User: A tryptophan sits in a loop of the site on our target, pyrroloquinoline quinone biosynthesis protein D from Hyphomicrobiales, with several arginines nearby.

The target sequence is: MRPERITITPQCRPCLPRHVRLRFDDLRGTPIVLAPEKVLWPDEISAAILRLCDGTSSVAEIAAELARTYAAPVEEIETDILAFLQDWSDRLLINVNTDHRVSKARS

The starting minibinder is: MKKRKFRIRIKVRDKDNPDDVTTYEYDLNDQLEEYLEDEEDASESEYEQLIKLIIAIKKLFKEDDGYEVVSIYRREGDGDWYDVLN

In silico complex, binder last:
């Protein structure tokens, strides 16, 4: 059992765990996620979110980028991103990097 | 007639950390059913889609430059696992 649920906030910096891979499924012509126990086919918006989950961009920054890309209100985009990432984090498909370089200790 | 159940198990090794072996394992019928829920269902088409999914998964793992595929095994029904890396 995991010790604690991680709540996704706009300040979180999400990334895919190392063994969760976002690829392209040529059979169906769609994005595909290969995780150790499950294959997933995210829709195009979900895949766009995941492509920006690089461990260095915050949810707020991702929302700003996608709001610009899709010409949509940033508040609505951020709400959708938070819900999506919360679901994926609960399923162990997303890690958060809460570290913005703890100076020397991190190396 | 009951449809064949396919499972696949892939083990990969990170090329930069060869002691780090990860296992990917899927019940392919369940994964494909989730994907096809919104289409007209044709039983024969489902079997062909399952085979295509197996081929695609093998290709995606074999083409990944970040790791080496150690093994790929497949099982149909309740039978034995077969080595299908080749």
């Amino acid at each position: 059992m995991r010790p604690e649920r991680i709540t996704i906030t706009p300040q979180c910096r999400p990334c895919l765990p190392r063994h969760v891979r976002l690829r392209f499924d040529d059979l169906r012509g769609t994005p595909i996620v290969l995780a150790p126990e499950k294959v997933l086919w995210p829709d195009e918006i979900s895949a766009a979110i995941l492509r920006l989950c690089d461990g260095t961009s915050s949810v707020a920054e991702i929302a700003a980028e996608l709001a610009r890309t899709y010409a949509a209100p940033v508040e609505e985009i951020e709400t959708d991103i938070l819900a999506f990432l919360q679901d994926w984090s609960d399923r162990l498909l997303i890690n958060v990097n809460t570290d913005h370089r703890v100076s020397k200790a991190r190396s | 007639m009951k449809k064949r159940k396919f499972r696949i198990r892939i083990k990969v090794r990170d090329k930069d950390n060869p002691d780090d072996v990860t296992t990917y394992e899927y019940d392919l019928n369940d994964q494909l059913e989730e994907y096809l829920e919104d289409e007209e269902d044709a039983s024969e088409s489902e079997y062909e889609q399952l085979i295509k999914l197996i081929i695609a998964i093998k290709k995606l793992f074999k083409e990944d430059d970040g790791y080496e595929v150690v093994s790929i095994y497949r099982r149909e029904g309740d039978g034995d696992w077969y080595d299908v890396l080749n």

How are mutations to the binder judged?

Reply: Each step is compared with the current lead, initially the starting design. All structures and outcomes come from computer prediction, not measurement.

User: Take Y24D, K52R and I57V. Binder Tyr24 hydrogen-bonds to the target's His19 backbone and lies against His19, Ala35 and Pro36. Binder Lys52 touches target Leu27, and Ile57 grazes target Val39. True or false: these mutations are expected to favor binding.

Reply: False; they are predicted to disfavor it strongly. No reliable pose emerges. Aspartate probably cannot fill the ring's place, though any of the three could contribute.

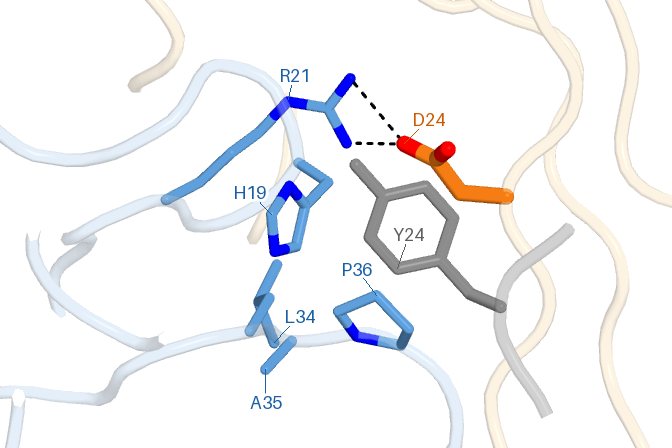
Y24D near target His19, Ala35 and Pro36, with the old side chain gray, the new one orange and target residues blue. The close-ups each come from a single predicted structure, whose polar contacts are dashed; a bond that most other predictions lack is treated as absent in the text.

User: Is modelled binding diminished with Y24R and Q31M? Besides Tyr24, this replaces binder Gln31, which bonds to the target's Val39 backbone and touches Trp41.

Reply: Yes, greatly, in the prediction. The binder finds no dependable placement. Arginine may be unwelcome near target Arg21, and methionine cannot make glutamine's hydrogen bond.

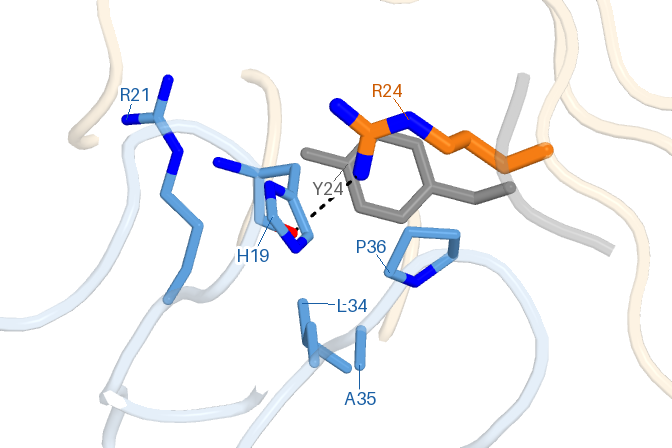
Y24R near target His19, Arg21 and Pro36.

User: What happens with D14E and Y26L? Binder Asp14 pairs with target Arg18, while Tyr26 bonds to the target's Ala35 backbone and covers Ala35, Glu37, Lys38 and Val39.

Reply: Predicted binding falls sharply. Glu14 keeps the salt bridge, but Leu26 loses both contacts with target Ala35, making the missing tyrosine the likelier cause.

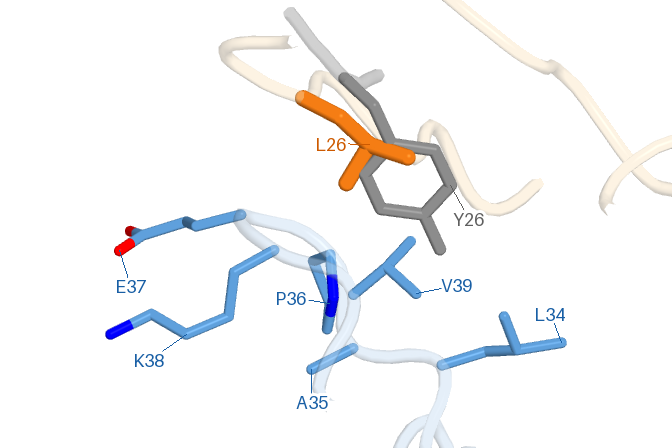
Y26L beside target Ala35, Glu37, Lys38 and Val39.

User: Is the variant with Y24H, L32I and A56V predicted to bind more tightly? Tyr24 is replaced again; binder Leu32 only brushes target Arg28, and Ala56 brushes target Asp25 and Leu27.

Reply: No, much less tightly, by prediction. The pose is uncertain. Histidine may be too short to replace tyrosine, or the two beta-branched residues may strain their helices.

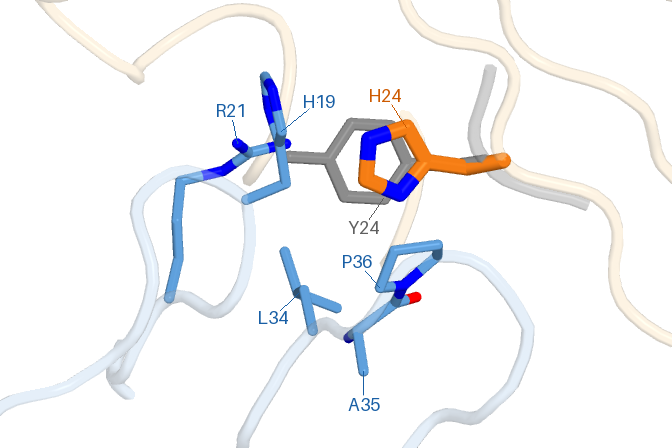
Y24H near target His19, Ala35 and Pro36.

User: Do E25L, L60H and Y67F favor predicted binding or disfavor it? Binder Glu25 makes a backbone bond with target Pro36. Leu60 nestles against target Arg23, Ile32 and Leu34, and Tyr67 against target Arg21.

Reply: They are predicted to disfavor it. Leu25 keeps the backbone bond, and Phe67 moves to target Arg18 and His19. His60 bonds to the target's Phe24 backbone but leaves Ile32 and Leu34, plausibly giving up useful nonpolar contact.

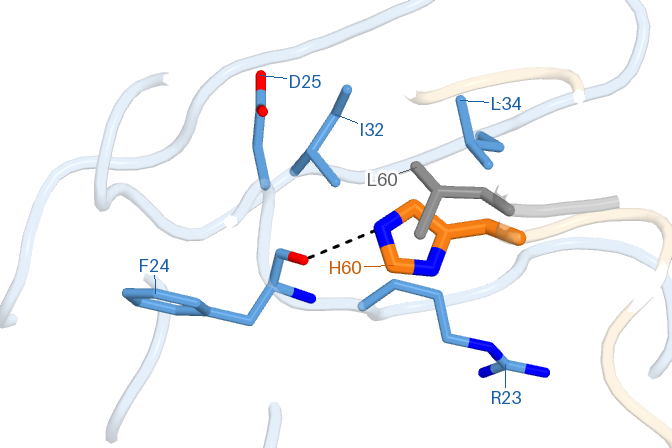
L60H among target Arg23, Phe24, Ile32 and Leu34.

User: Binder Gln49 hydrogen-bonds to target Arg28, Ala56 skims target Asp25 and Leu27, and Tyr67 rests on target Arg21. True or false: Q49L, A56Y and Y67L would help.

Reply: False; modelled binding weakens. Tyr56 bonds to target Asp25 and Leu67 still meets Arg21, but Leu49 loses its partner. Binder Gln31 and Tyr35 also leave target Trp41, which may outweigh the gains.

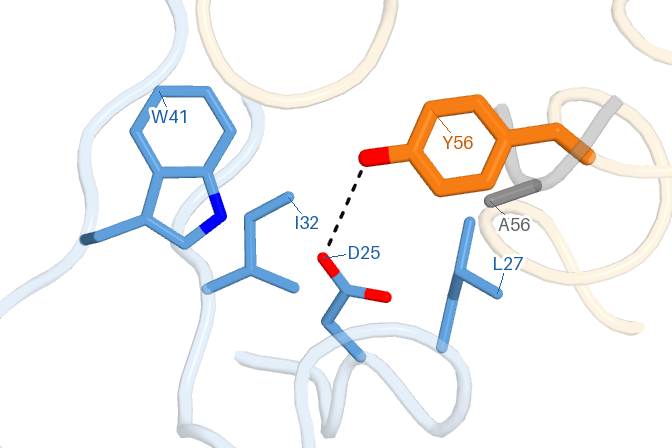
A56Y near target Asp25 and Leu27.

User: Is computed binding diminished with D38I, A56L and K59R? Binder Asp38 has no lasting contact, Ala56 has only its light ones, and Lys59 forms a salt bridge with target Asp26.

Reply: No, it is predicted to be enhanced, and this becomes the current lead. Ile38 makes no stable contact, Leu56 grazes target Asp25, Arg28 and Ile32, and Arg59 loses the bridge. Elsewhere, binder Tyr24 gains target Leu34, Leu32 gains Trp41, and Tyr35 bonds to Asp25. The binder may seat better, but the mutated residues' own contacts don't explain the gain.

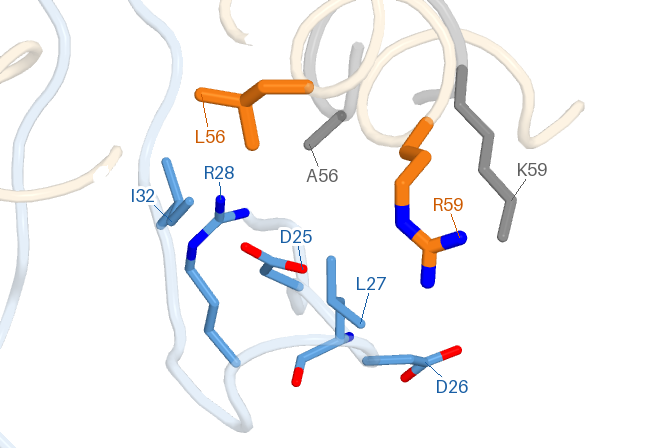
K59R and A56L near target Asp25, Asp26, Arg28 and Ile32.

User: What happens on adding Y35F and G66D? Binder Tyr35 now bonds to target Asp25 and Arg28 and touches Thr30, Ile32 and Trp41. Binder Gly66 has no regular partner.

Reply: Predicted binding increases, so both mutations join the current lead. Phe35 keeps only target Arg28 and Trp41. Asp66 forms salt bridges with target Arg18 and Arg21, and binder Asp16 also reaches Arg18. Charge pairing is a plausible reason, though neither mutation is tested alone.

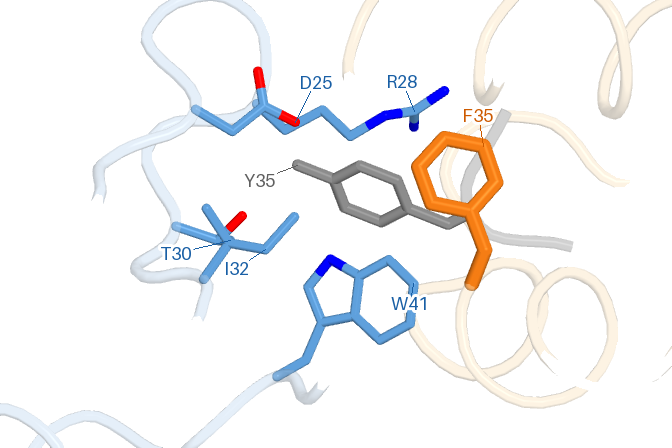
Y35F near target Asp25, Arg28 and Trp41.

User: Is the K52Q, L60Y variant predicted to bind more tightly than that? Binder Lys52 sits near the like-charged target Arg28, and Leu60 holds target Arg23, Ile32 and Leu34.

Reply: No, far less tightly, as modelled. Gln52 makes no lasting contact. Tyr60 bonds to target Asp25 and Trp41 but loses Arg23, including the backbone bond. The larger ring may disturb the fit.

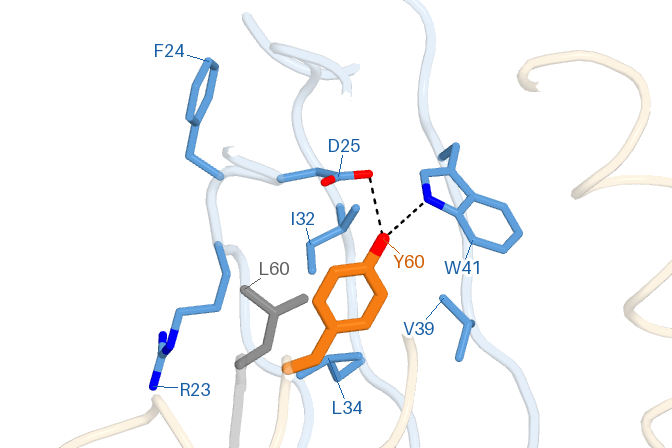
L60Y among target Arg23, Asp25, Ile32, Leu34 and Trp41.

User: Do Y24M and Y67L favor modelled binding or disfavor it? Binder Tyr24 spans target His19, Ala35 and Pro36, while Tyr67 now bonds to target His19 and leans on Arg21.

Reply: The prediction is that they disfavor it. Met24 still touches target His19 and Pro36, and Leu67 touches His19 and Arg21. Both hydrogen bonds to His19 vanish, suggesting that nonpolar contact alone falls short.

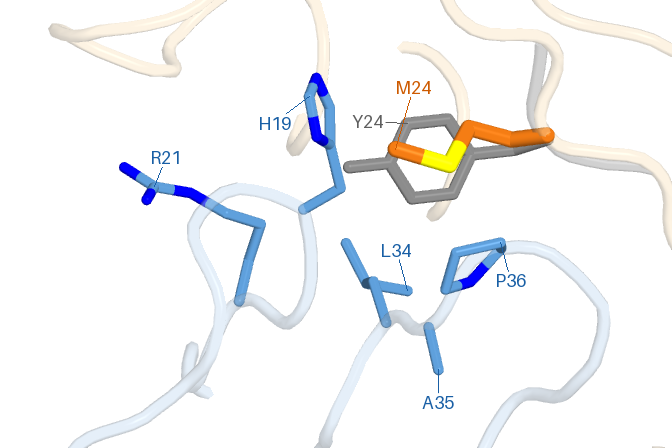
Y24M near target His19, Ala35 and Pro36.

User: True or false: Y24V with L60M is expected to favor binding. These replace the binder's ring on target His19 and Pro36 and its leucine on target Ile32 and Leu34.

Reply: False; a large loss is predicted, with no trustworthy pose. Valine probably leaves a gap where the ring lies, though methionine may share the blame.

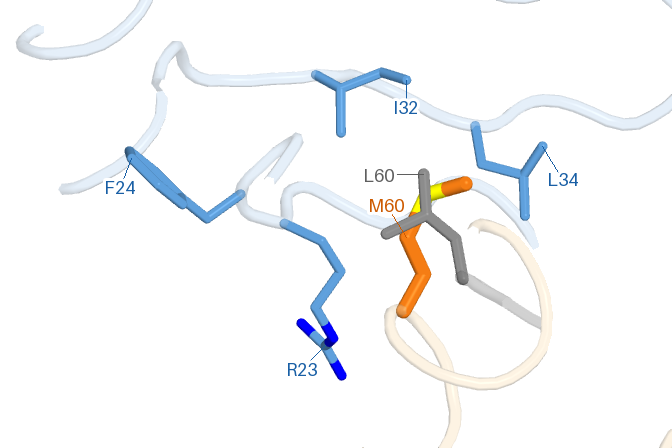
L60M near target Arg23, Ile32 and Leu34.

User: Is predicted binding diminished with Y26K and Q31H? Binder Tyr26 and Gln31 bond to the target backbone at Ala35 and Val39 respectively, and both touch target Lys38.

Reply: Yes, severely, in the model, and the complex has no settled arrangement. Both backbone bonds may be at risk, and lysine brings positive charge toward target Lys38.

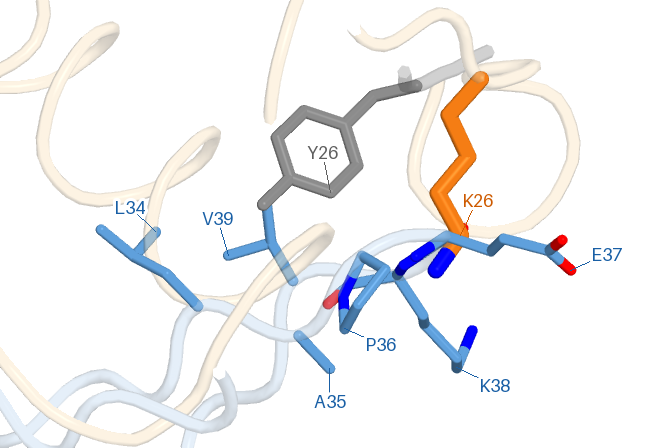
Y26K, overlaid on the earlier design's pose, beside target Ala35, Lys38 and Val39.

User: What do L56Y, D66Q and Y67N do? Binder Leu56 sits against target Asp25 and Ile32, Asp66 bridges target Arg18 and Arg21, and Tyr67 contacts target His19 and Arg21.

Reply: Computed binding drops steeply. Tyr56 bonds to target Asp25 but leaves Ile32, Asn67 keeps only Arg21, and Gln66 has no partner. The lost salt bridges probably account for part of it.

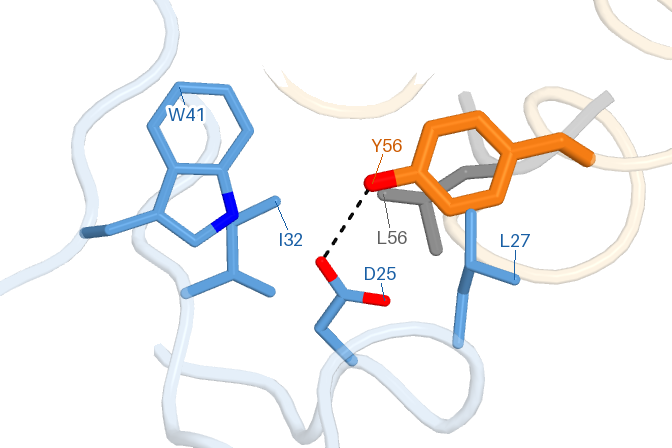
L56Y near target Asp25, Leu27 and Ile32.

User: Are Y26F, E34M and D64E expected to give tighter binding? Binder Tyr26 bonds to target Ala35, Glu34 pairs with target Lys38, and Asp64 pairs with target Arg21 and Arg23.

Reply: No, it is predicted to be much weaker. Phe26, lacking the hydroxyl, touches only target Val39. Met34 disengages, and Glu64 merely grazes target Arg23. Several polar links go together, so their separate costs are unclear.

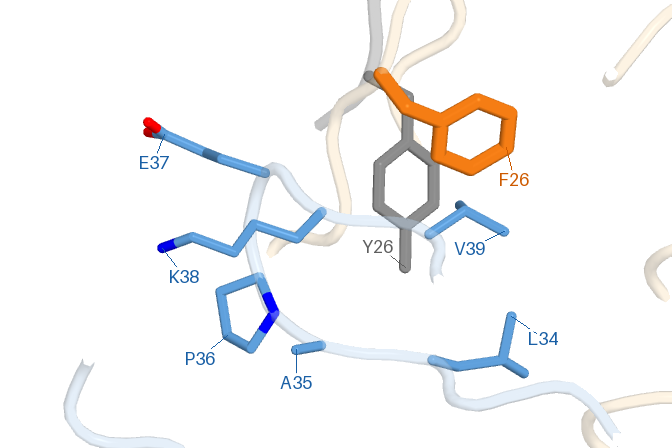
Y26F beside target Ala35, Lys38 and Val39.

User: Do E25Q, L53K and Y67L favor computed binding or disfavor it? Binder Glu25 has its backbone bond to target Pro36, Leu53 rests on target Trp41, and Tyr67 meets target His19 and Arg21.

Reply: They strongly disfavor it, by prediction. Gln25 keeps the bond, but the binder shifts, and Lys53 and Leu67 lose contact. A charged residue may be a poor substitute for leucine against the tryptophan.

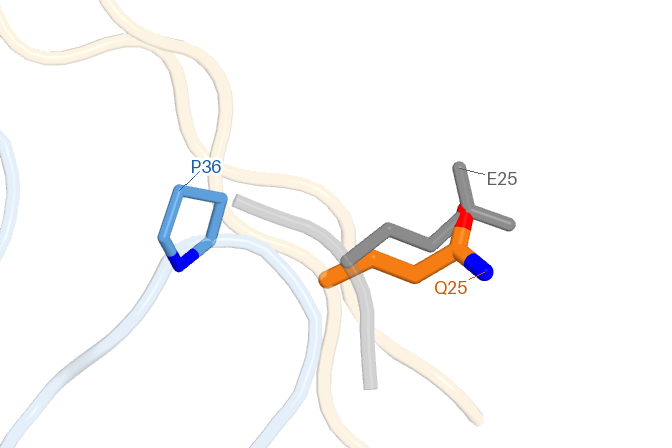
E25Q beside target Pro36.

User: Binder Lys52 lies near target Arg28, and Tyr67 against target His19 and Arg21. True or false: K52R and Y67D are predicted to favor binding.

Reply: False; predicted binding declines. Arg52 retains the like-charge pairing. Asp67 gains a salt bridge with target Arg21 but loses His19, so the added charge may not make up for the ring.

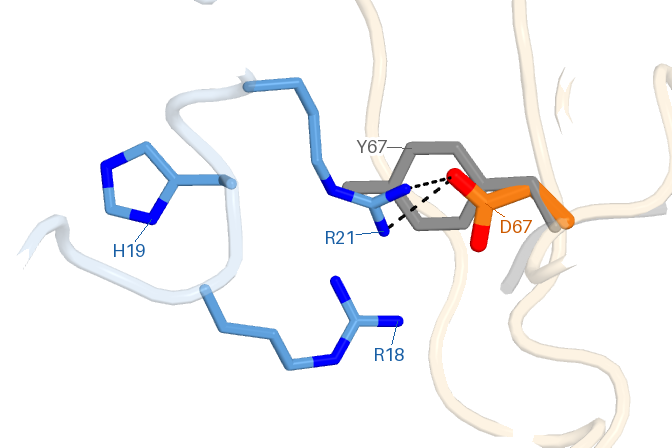
Y67D near target Arg18, His19 and Arg21.

User: Which design is best overall?

Reply: The one carrying Y35F, D38I, A56L, K59R and G66D. It is predicted to bind far better than the start, with a confidently modelled interface.

Its sequence is: MKKRKFRIRIKVRDKDNPDDVTTYEYDLNDQLEEFLEIEEDASESEYEQLIKLIILIKRLFKEDDDYEVVSIYRREGDGDWYDVLN

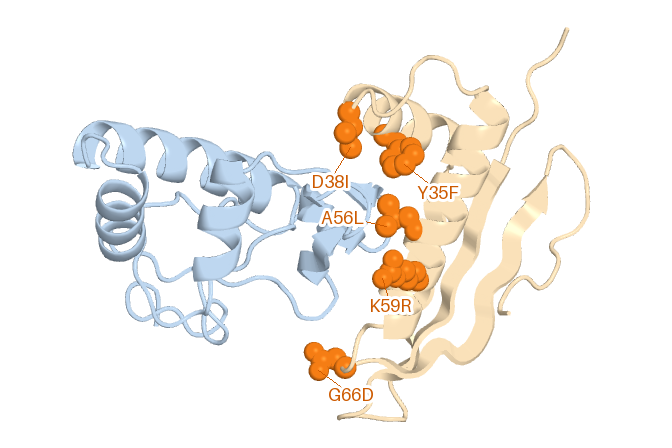
The final complex, with the target pale blue, the binder pale orange and side chains that differ from the start as orange spheres.

User: What does this target want from a binder?

Reply: The predictions favor tyrosines at binder positions 24, 26 and 67, combining ring contact with hydrogen bonds to target His19 and Ala35. Binder position 25 adds a backbone bond to target Pro36, and Gln31 bonds to target Val39.

They favor acids facing the target's positive charges: aspartates at binder positions 14, 16, 64 and 66 for Arg18, Arg21 and Arg23, and Glu34 for Lys38. Nonpolar groups complete the interface, with binder Phe35, Ile38 and Leu53 around target Trp41, and Leu56, Leu60 and Phe61 over target Ile32 and Leu34.

They argue against replacing those tyrosines or Leu60, putting tyrosine at binder position 56 or lysine at 53, and removing the acids. Since every step combines mutations, these preferences remain inferences.